# Mutating an antibody Fv against a Pseudomonadota lysozyme

The target was a lysozyme from Pseudomonadota, possibly a single domain of it: MAERSVLRNIHINLTRNQFSALVSFTFNVGGAALQRSTLRMKINNHEHSRVSSEFMRWIYGGGHKLPGLIRRRHAEALLYSQDG

The starting Fv, with its heavy chain (HC) and light chain (LC) each numbered sequentially: VH: DVQLQESGPSLVKPSQTLSLTCSVTGDSGVTDFWSWIRKFPGNRLEYMGFVRGGGYEGYNPSLKSRISITRDTSKNQYYLDLNSVTTEDTATYYCANYGLDYWGQGTLVTVSA VL: DIVLTQSPATLSVTPGNSVSLSCRASQSIGNDLHWYQQKSHESPRLLIKYVSNLVSGIPSRFSGSGSGTDFTLSINSVETEDFGMYFCQQSNSDIFTFGGGTKLEIK

A model of the two together, with the target as the first chain:
């Protein structure tokens, strides 16, 4: 389900690492969140250098920054940026 | 840099199948999301359809019964087949990525008896 | 089908003047609206993605605005190389559609 949502929302071709990072993100936040996100728009506009900061916008629960989400977003951003 | 190149016949007779190939270089992606678009005389653009990774494709409803888009990832090629053509299928045909950021140069196909 | 209606069909302008091109969608498409330029004998060139995001290498005199159903491409101080066809395109559905185009020509 997350994989299909990434394929529907991301219109550029992704490397394996980029795809995996986005699948992890989408599994966690949901396809609707990906669809409305500036992350999606930046990726679709080939702004790969902006992606790390866009992941880090998705760290809140109940109006508070959650340490578990911060760690997960950092890991996803790192994976997205790796070659492969 | 991603580059796309269309190839195929420039002349097709009515009722035949129009078959075109798009060859892609410089793409390192694994999601393989590619499109065909055509431009009619009079400057009207029509999105024809796509193919993507996971074996999925989508077609413009106006072409659904006549169109097939397929891919061969081992050759970095994808294909357009348009069946039962008429003179109204005369157009310049483009391949592009799905996001339409990168376009081929286009190939004019004339359908004429 | 999401229909995109572009107006005017032809726009005549003297270089140095500013223009606005309209694109209207038959239903809301959010911000999933993109603008292309096509000159004679060339492939379409992407100018603006997602309403207002200028593509790298496109001059800053191009800008876009709008949301939902009404969108505008603006060219501040038109230059001679800007004449040609302009198309809007939606990506809100999996099967994209294009507007009918606006021809920008010298007055």
């Amino acid at each position: 389900m997350a994989e299909r949502s990434v394929l529907r929302n991301i219109h550029i071709n992704l490397t394996r690492n980029q795809f995996s990072a986005l699948v992890s993100f989408t599994f966690n936040v949901g396809g609707a969140a990906l669809q409305r996100s500036t992350l999606r728009m930046k990726i679709n506009n080939h702004e790969h250098s902006r992606v790390s900061s866009e992941f880090m916008r998705w760290i809140y629960g109940g109006g508070h920054k959650l340490p578990g989400l911060i760690r997960r977003r950092h890991a996803e951003a790192l994976l997205y940026s790796q070659d492969g | 840099d991603v580059q796309l190149q269309e190839s195929g016949p420039s002349l097709v007779k009515p009722s035949q199948t129009l078959s075109l190939t798009c060859s892609v270089t410089g793409d390192s992606g694994v999601t393989d999301f590619w499109s065909w678009i055509r431009k009619f005389p009079g400057n009207r653009l029509e999105y024809m359809g796509f193919v993507r990774g996971g074996g999925y494709e989508g077609y413009n409803p106006s072409l659904k019964s006549r169109i097939s888009i397929t891919r061969d990832t081992s050759k970095n090629q994808y294909y357009l087949d348009l069946n039962s053509v008429t003179t109204e299928d005369t157009a310049t045909y483009y391949c592009a990525n799905y996001g339409l950021d990168y376009w081929g140069q286009g190939t004019l196909v004339t359908v004429s008896a | 089908d999401i229909v995109l209606t572009q107006s005017p069909a032809t726009l005549s302008v003297t270089p140095g003047n500013s223009v606005s091109l309209s694109c209207r969608a038959s239903q809301s498409i959010g911000n999933d609206l993109h603008w292309y330029q096509q000159k004679s004998h060339e492939s379409p060139r992407l100018l603006i993605k997602y309403v207002s995001n200028l593509v790298s290498g496109i001059p800053s005199r191009f800008s876009g605005s709008g949301s939902g159903t009404d969108f505008t491409l603006s060219i501040n101080s038109v230059e001679t190389e800007d004449f040609g066809m302009y198309f809007c395109q939606q990506s809100n559905s999996d099967i994209f559609t294009f507007g009918g185009g606006t021809k920008l020509e010298i007055k």

Every structure and every effect on binding described here was predicted by computation, not measured.

1. The first round combined HC G54E, G99N and D101Q with LC V55L. HC Gly99 had formed a backbone-to-backbone hydrogen bond with target His11, and HC Asp101 had hydrogen-bonded to and rested against target His46. The other two had no steady contact. The variant was predicted to bind worse, so the starting design remained the incumbent. It could not be placed reliably on the target, leaving the cause unclear.

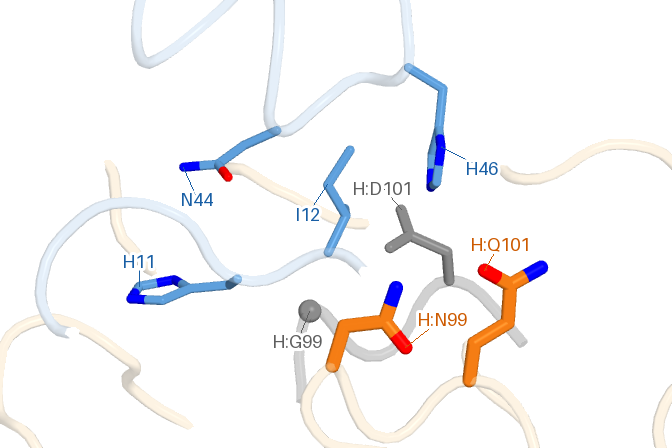
HC D101Q and G99N are shown near target His11, Ile12, Asn44 and His46, with old side chains gray, new ones orange and target residues blue. Dashes in these pictures mark polar contacts in a single prediction; only those that persist from model to model count as bonds in the text.

2. Next came HC V30P, F33Y, Y56F and Y98A. HC Val30 had bonded to the backbone of target Leu14 and touched Arg16, while HC Tyr56 had engaged target Arg4. HC Phe33 and Tyr98 had both lain against target His11, the former also bonding to Asn13 through its backbone. Predicted binding was reduced, and no dependable pose emerged. Proline may have distorted CDR-H1, but its effect was not isolated.

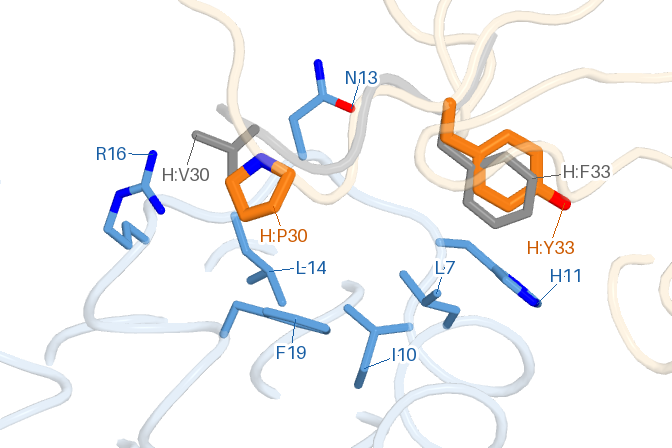
HC F33Y and V30P are shown with target residues including His11, Asn13, Leu14 and Arg16.

3. HC Y98G, on its own, removed a CDR-H3 ring that had pressed against target His11. This design was predicted to bind far better and became the incumbent. HC Gly98 only grazed that histidine, and HC Tyr102 lost its contact with target His46. However, HC Arg52 gained packing and a hydrogen bond to the backbone at target Arg8, which LC Asp94 now touched too. The tyrosine had probably crowded the interface, and removing it may have let the Fv settle more favorably.

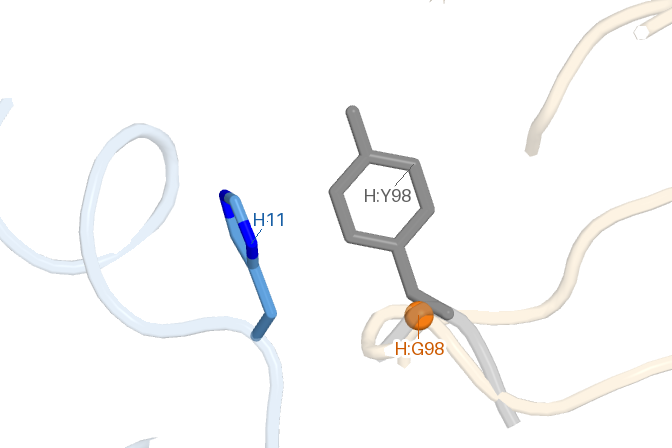
HC Y98G is shown beside target His11.

4. LC Y50F and N92Y were tried together. LC Tyr50 had hydrogen-bonded to target Arg40 and Asn44 and packed against both and Met41, whereas LC Asn92 had only brushed target Gln35. The pair was predicted to destabilize the complex. LC Phe50 still touched target Met41 and Asn44 but made no hydrogen bonds, LC Tyr92 found no steady partner, and HC Arg52 let go of target Arg8. The missing hydroxyl was a plausible cause.

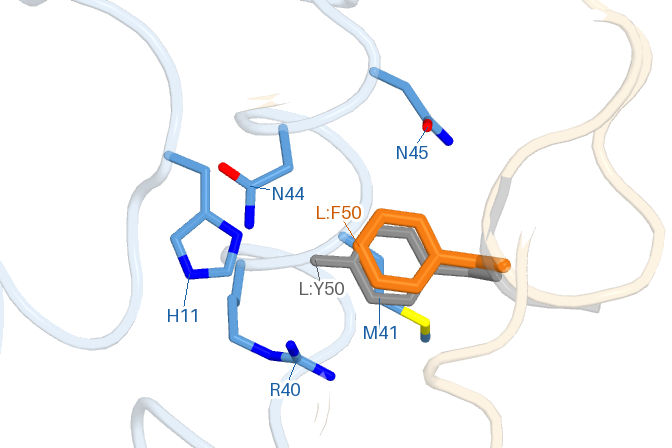
LC Y50F is shown with target His11, Arg40, Met41, Asn44 and Asn45.

5. HC G99S added a small side chain where glycine had bonded to target His11, backbone to backbone. Predicted binding fell below the incumbent's. The serine kept that bond and even packed against the histidine, but HC Arg52 lost its hold on target Arg8, and HC Asp101 its packing on target His46. Even a small side chain here may have shifted the Fv at the expense of other contacts.

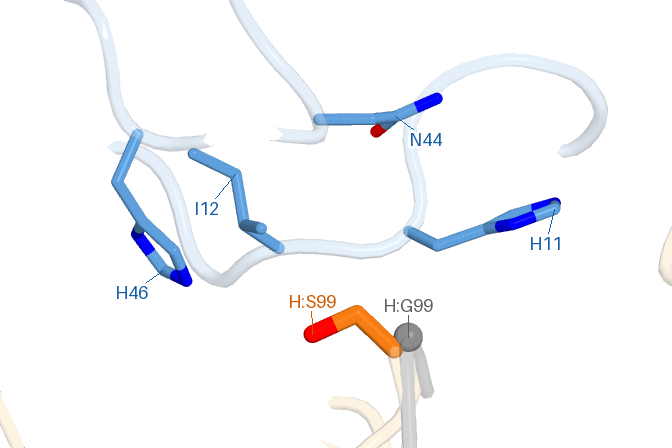
HC G99S is shown with target His11, Ile12, Asn44 and His46.

6. HC D101H replaced the aspartate that had hydrogen-bonded to and packed against target His46. The result was predicted to bind worse. Histidine preserved the packing but not the bond, and HC Arg52 again lost target Arg8, although HC Tyr56 picked up target Leu7. In this background, the carboxylate was probably the better polar partner for the target's histidine.

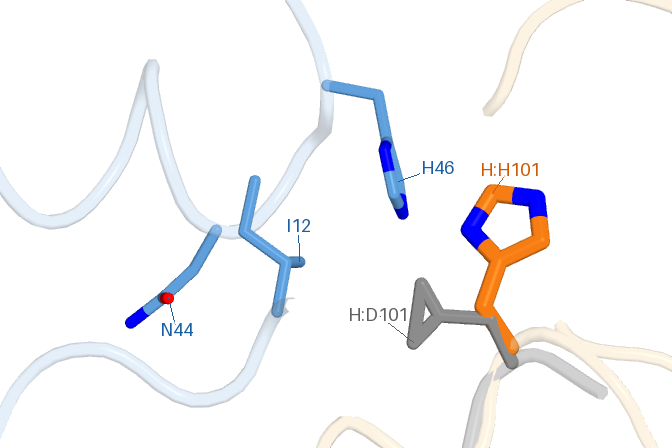
HC D101H is shown with target Ile12, Asn44 and His46.

7. This round paired HC W34Y with HC G99S. The tryptophan had scarcely reached target Asn13, and the glycine had made its backbone bond to target His11. Together they were predicted to destabilize the complex. Both new residues kept those contacts, and HC Asp32 gained a hydrogen bond to target Asn13, but HC Asp101 stopped packing against target His46. That loss echoed round 5, suggesting that the serine contributed.

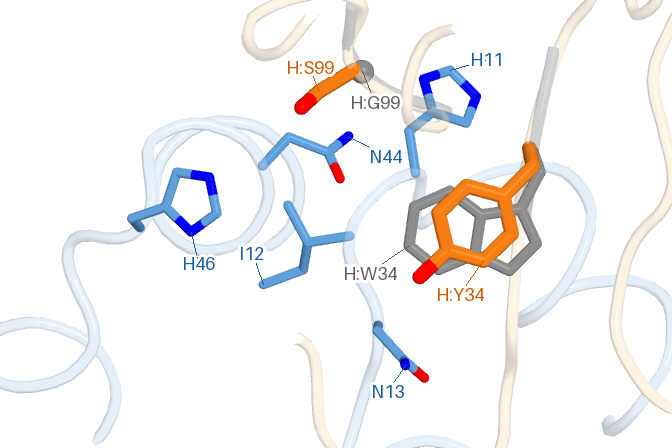
HC G99S and W34Y are shown with target His11, Ile12, Asn13, Asn44 and His46.

8. HC G29V and LC N31V each introduced a valine. HC Gly29 had lightly touched target Asn13, Leu14 and Thr15, and LC Asn31 had skimmed target Met41. Predicted binding was greatly reduced, and the variant had no trustworthy pose. A branched side chain might have fitted poorly where CDR-H1 ran close to the target, but no contacts were available to confirm this.

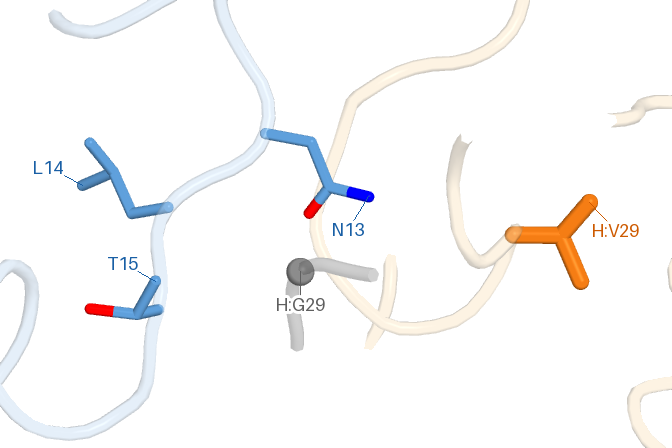
HC G29V is laid onto the earlier design's pose, beside target Asn13, Leu14 and Thr15.

9. HC Y56W was combined with HC L100G. The tyrosine had rested against target Arg4, while the leucine had no steady contact. Predicted binding improved, and both mutations entered the incumbent. HC Trp56 spread across target Arg4, Leu7 and Arg8, and HC Gly100 stayed out of contact. HC Asp32 gained a hydrogen bond to target Asn13, while HC Arg52 and LC Asp94 stopped packing against target Arg8. The larger ring plausibly covered more of this helix, though a change in CDR-H3 flexibility could also have helped.

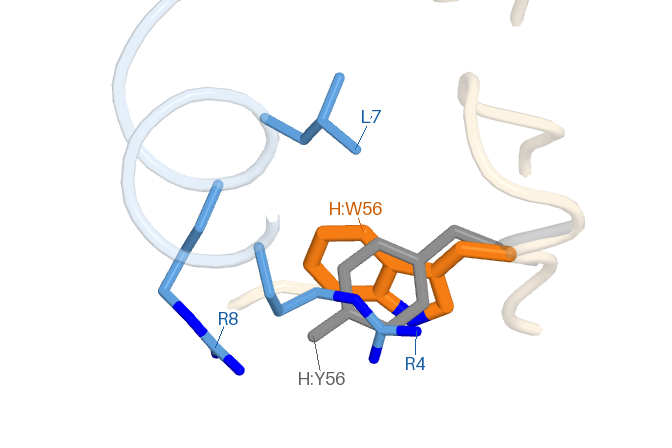
HC Y56W is shown with target Arg4, Leu7 and Arg8.

10. HC D32W, W34Y and D101H came with LC N31Y. HC Asp32 had bonded to target Asn13 through backbone and side chain, and HC Trp34 had grazed it. HC Asp101 had bonded to and packed against target His46, while LC Asn31 lacked a steady partner. The set was predicted to stabilize the complex, and all four were carried forward. LC Tyr31 now lay against target Met41, HC Trp32 kept only the backbone bond, HC Tyr34 stayed marginal, and HC His101 kept only the packing. Nearby, HC Ser28 gained a bond to target Asn13, HC Val30 reached target Phe19, and HC Thr31 traded a bond to target Asn13 for one to the Ile12 backbone. LC Lys49 lost its bond to target Asn44. Aromatic packing on methionine and a resettled CDR-H1 may have outweighed any cost of HC D101H, which had been unfavorable alone.

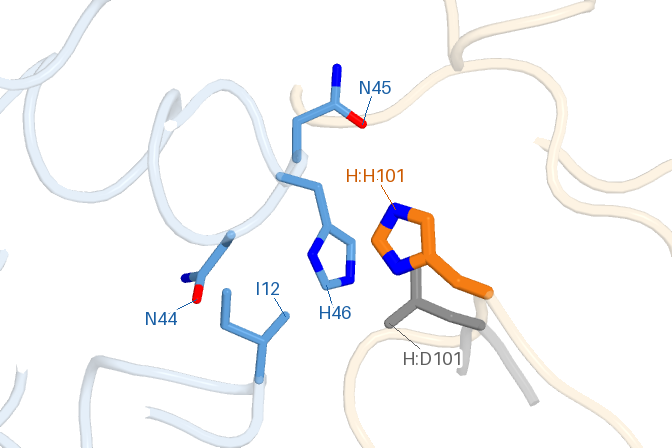
HC D101H is shown with target Ile12, Asn44, Asn45 and His46.

11. HC V30M, G98T and H101Y were joined by LC D32Y. HC Val30 had made backbone bonds to target Asn13 and Leu14 and packed against Arg16 and Phe19. HC Gly98 had grazed target His11, HC His101 had touched target His46, and LC Asp32 had formed a salt bridge with target Arg40. This variant was predicted to bind far worse and could not be positioned with confidence. Added bulk and removal of the acidic partner for the arginine were both possible causes.

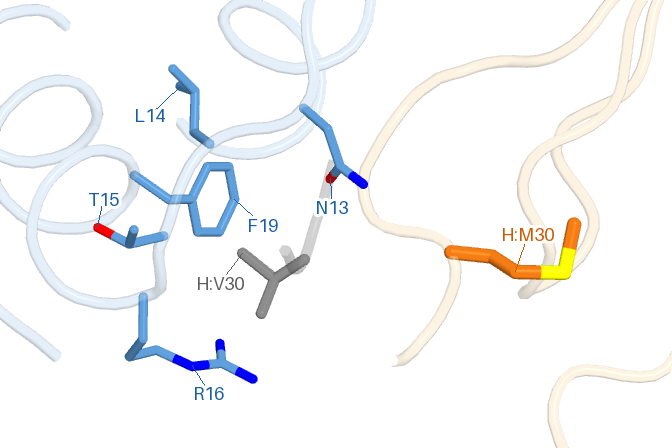
HC V30M is laid onto the earlier design's pose, near target Asn13, Leu14, Thr15, Arg16 and Phe19.

12. The next set was HC T31P, R52K and H101F with LC D94Y. HC Thr31 had packed among target Leu7, Leu14 and Phe19 and hydrogen-bonded along Ile12 to Leu14. HC Arg52 had bonded to the backbone of target Leu7 and Arg8, HC His101 had rested on target His46, and LC Asp94 had formed a salt bridge with target Arg8. Predicted binding dropped sharply, with no reliable pose to inspect. Proline lacks threonine's hydroxyl and backbone NH, and lysine lacks arginine's broad array of donors, so lost polar contacts were a reasonable guess.

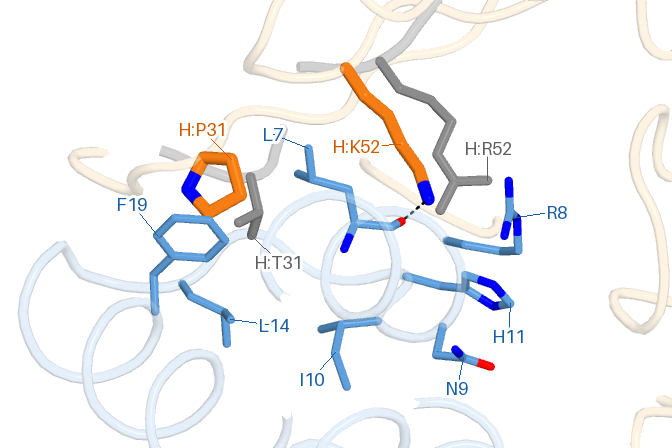
HC R52K and T31P are shown with target residues including Leu7, Arg8, Leu14 and Phe19.

13. HC D27G accompanied LC Y50D, V55T and D94S. HC Asp27 had bonded to and packed against target Asn13, and LC Tyr50 had covered target Arg40, Met41 and Asn44. LC Val55 had brushed target Asn45, and LC Asp94 had paired with target Arg8. The combination was predicted to destabilize the complex severely. HC Gly27 hardly reached target Asn13, which also lost its backbone bonds from HC Val30, Thr31 and Trp32. LC Asp50 retained only target Met41, LC Thr55 remained marginal, and LC Ser94 had no steady contact. Shorter side chains probably weakened several anchors at once.

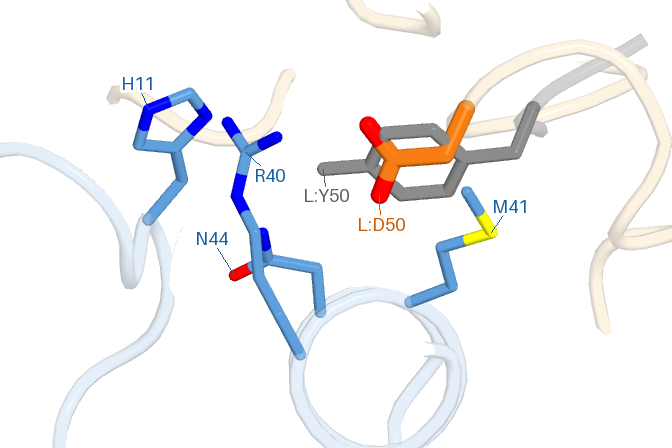
LC Y50D is shown with target His11, Arg40, Met41 and Asn44.

14. HC G54D put an acid at a CDR-H2 position that had just skimmed target Leu7. It was predicted to bind worse than the incumbent. Yet the aspartate formed a salt bridge with target Arg4 and packed against Leu7, so the contacts did not explain the result. The cost of desolvating a charge, or of losing glycine's backbone freedom, may have exceeded the gain.

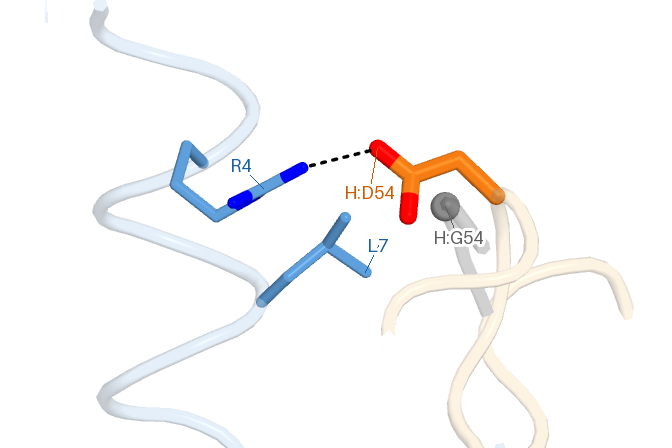
HC G54D is shown with target Arg4 and Leu7.

15. LC Y50E and V55N both altered CDR-L2. The tyrosine had packed against target Arg40, Met41 and Asn44 and hydrogen-bonded to the last, while the valine had brushed target Asn45. Predicted binding was reduced. LC Glu50 made a salt bridge with target Arg40 and kept the Met41 contact and Asn44 bond, and LC Asn55 stayed peripheral. However, LC Lys49 came away from target Asn44 and Asn45, and HC Arg52 lost its bond to target Arg8. Charge pairing apparently could not replace the ring's broad surface.

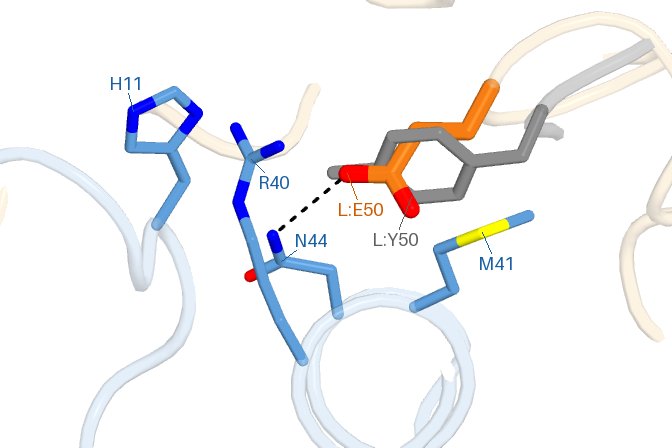
LC Y50E is shown with target His11, Arg40, Met41 and Asn44.

16. HC D27S and G29P were tested with LC Y50I and F96H. HC Asp27 had held target Asn13, and HC Gly29 had grazed it and Leu14. LC Tyr50 had covered target Arg40, Met41 and Asn44, and LC Phe96 had lain against target His11. The variant was predicted to bind much worse, and its placement was uncertain. Disturbing several contact patches together probably hurt, but no single mutation could be blamed.

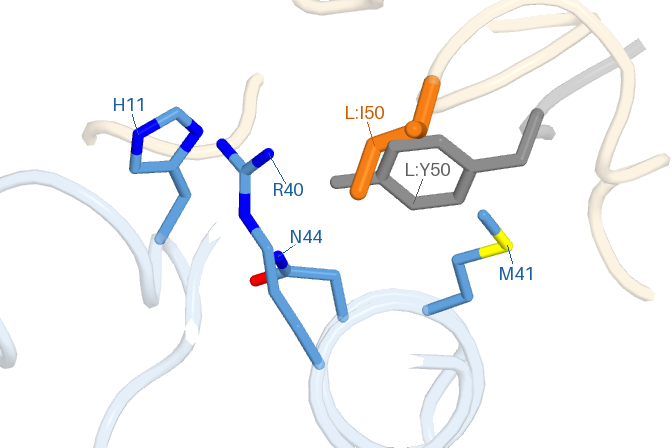
LC Y50I is shown with target His11, Arg40, Met41 and Asn44.

17. LC L54E changed a residue whose backbone had hydrogen-bonded to target Asn45. Predicted binding was essentially unchanged, and the incumbent kept its leucine. Glutamate made the same bond, presumably because a main-chain contact depended little on the side chain here.

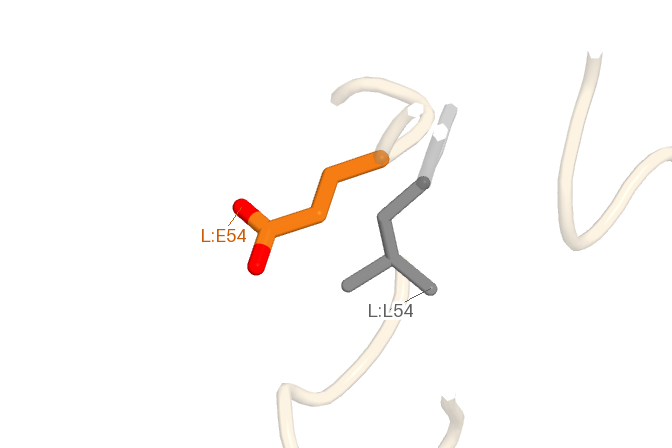
LC L54E is shown with no target residue close enough to be drawn.

18. HC G29E was paired with LC D94F. The glycine had lightly touched target Asn13 and Leu14, and the aspartate had formed the salt bridge with target Arg8. Predicted binding was greatly reduced. HC Glu29 packed along target Asn13 to Thr15, and LC Phe94 against target Arg8 and His11. CDR-H1 contacts were rearranged: HC Thr31 gained a backbone bond with target Leu14, and HC Phe33 and Tyr34 bonded to target Asn13, which lost packing from HC Asp27 and bonds from HC Ser28 and Val30. The new contacts probably failed to repay these losses and the missing salt bridge.

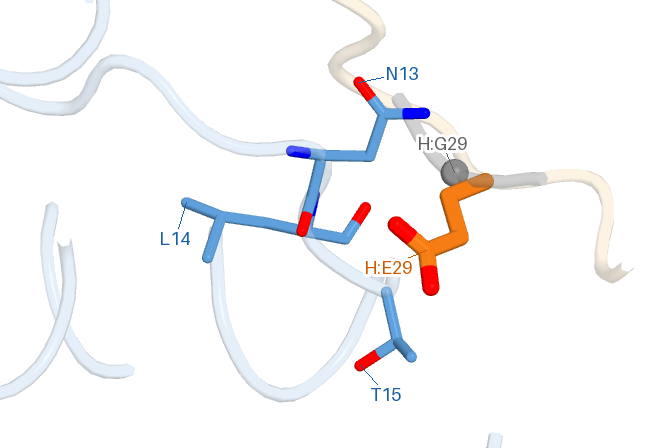
HC G29E is shown with target Asn13, Leu14 and Thr15.

The best design overall was the incumbent from round 10, carrying HC D32W, W34Y, Y56W, Y98G, L100G and D101H together with LC N31Y. It was predicted to bind far better than the start, and its interface was modelled with confidence.

Its sequence was: VH: DVQLQESGPSLVKPSQTLSLTCSVTGDSGVTWFYSWIRKFPGNRLEYMGFVRGGGWEGYNPSLKSRISITRDTSKNQYYLDLNSVTTEDTATYYCANGGGHYWGQGTLVTVSA VL: DIVLTQSPATLSVTPGNSVSLSCRASQSIGYDLHWYQQKSHESPRLLIKYVSNLVSGIPSRFSGSGSGTDFTLSINSVETEDFGMYFCQQSNSDIFTFGGGTKLEIK

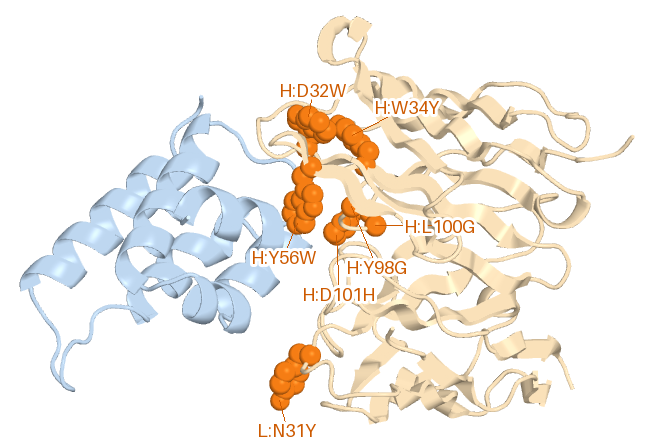
The whole final complex is shown with the target pale blue, the binder pale orange and the side chains that differ from the start as orange spheres.

Along the target's His11 to Leu14 loop, the predictions favored close backbone contact and small binder residues. Glycine in place of tyrosine at HC 98 was the only improvement traced to a single mutation, and glycine also beat serine at HC 99. In CDR-H1, the favored arrangement had HC Asp27 and the loop's backbone bonding to target Asn13, with compact HC Val30 and Thr31 against target Phe19 and its neighbors. HC Phe33 and LC Phe96 supplied aromatic packing on target His11.

On the target's helices, the predictions favored aromatic surfaces alongside specific polar partners. HC Trp56, HC Arg52 and acidic LC Asp94 surrounded target Arg8. LC Tyr50 offered both a ring and a hydroxyl to the target's Arg40 to Asn44 stretch, with LC Tyr31 on target Met41 and acidic LC Asp32 on target Arg40. Support for these choices came from combined mutations, so it was less direct. HC 101 packed against target His46 as either aspartate or histidine, with aspartate preferred in the only direct comparison.

The predictions argued against adding bulk at HC 98 or 99 and against aspartate at HC 54. Every variant that replaced HC Gly29, LC Tyr50 or LC Asp94, or put proline into CDR-H1, was also predicted to bind worse, although each carried other mutations. A new salt bridge was not enough by itself: the predictions favored designs that kept CDR-H1 bonded along the target loop while holding both target Arg8 and the Arg40 helix.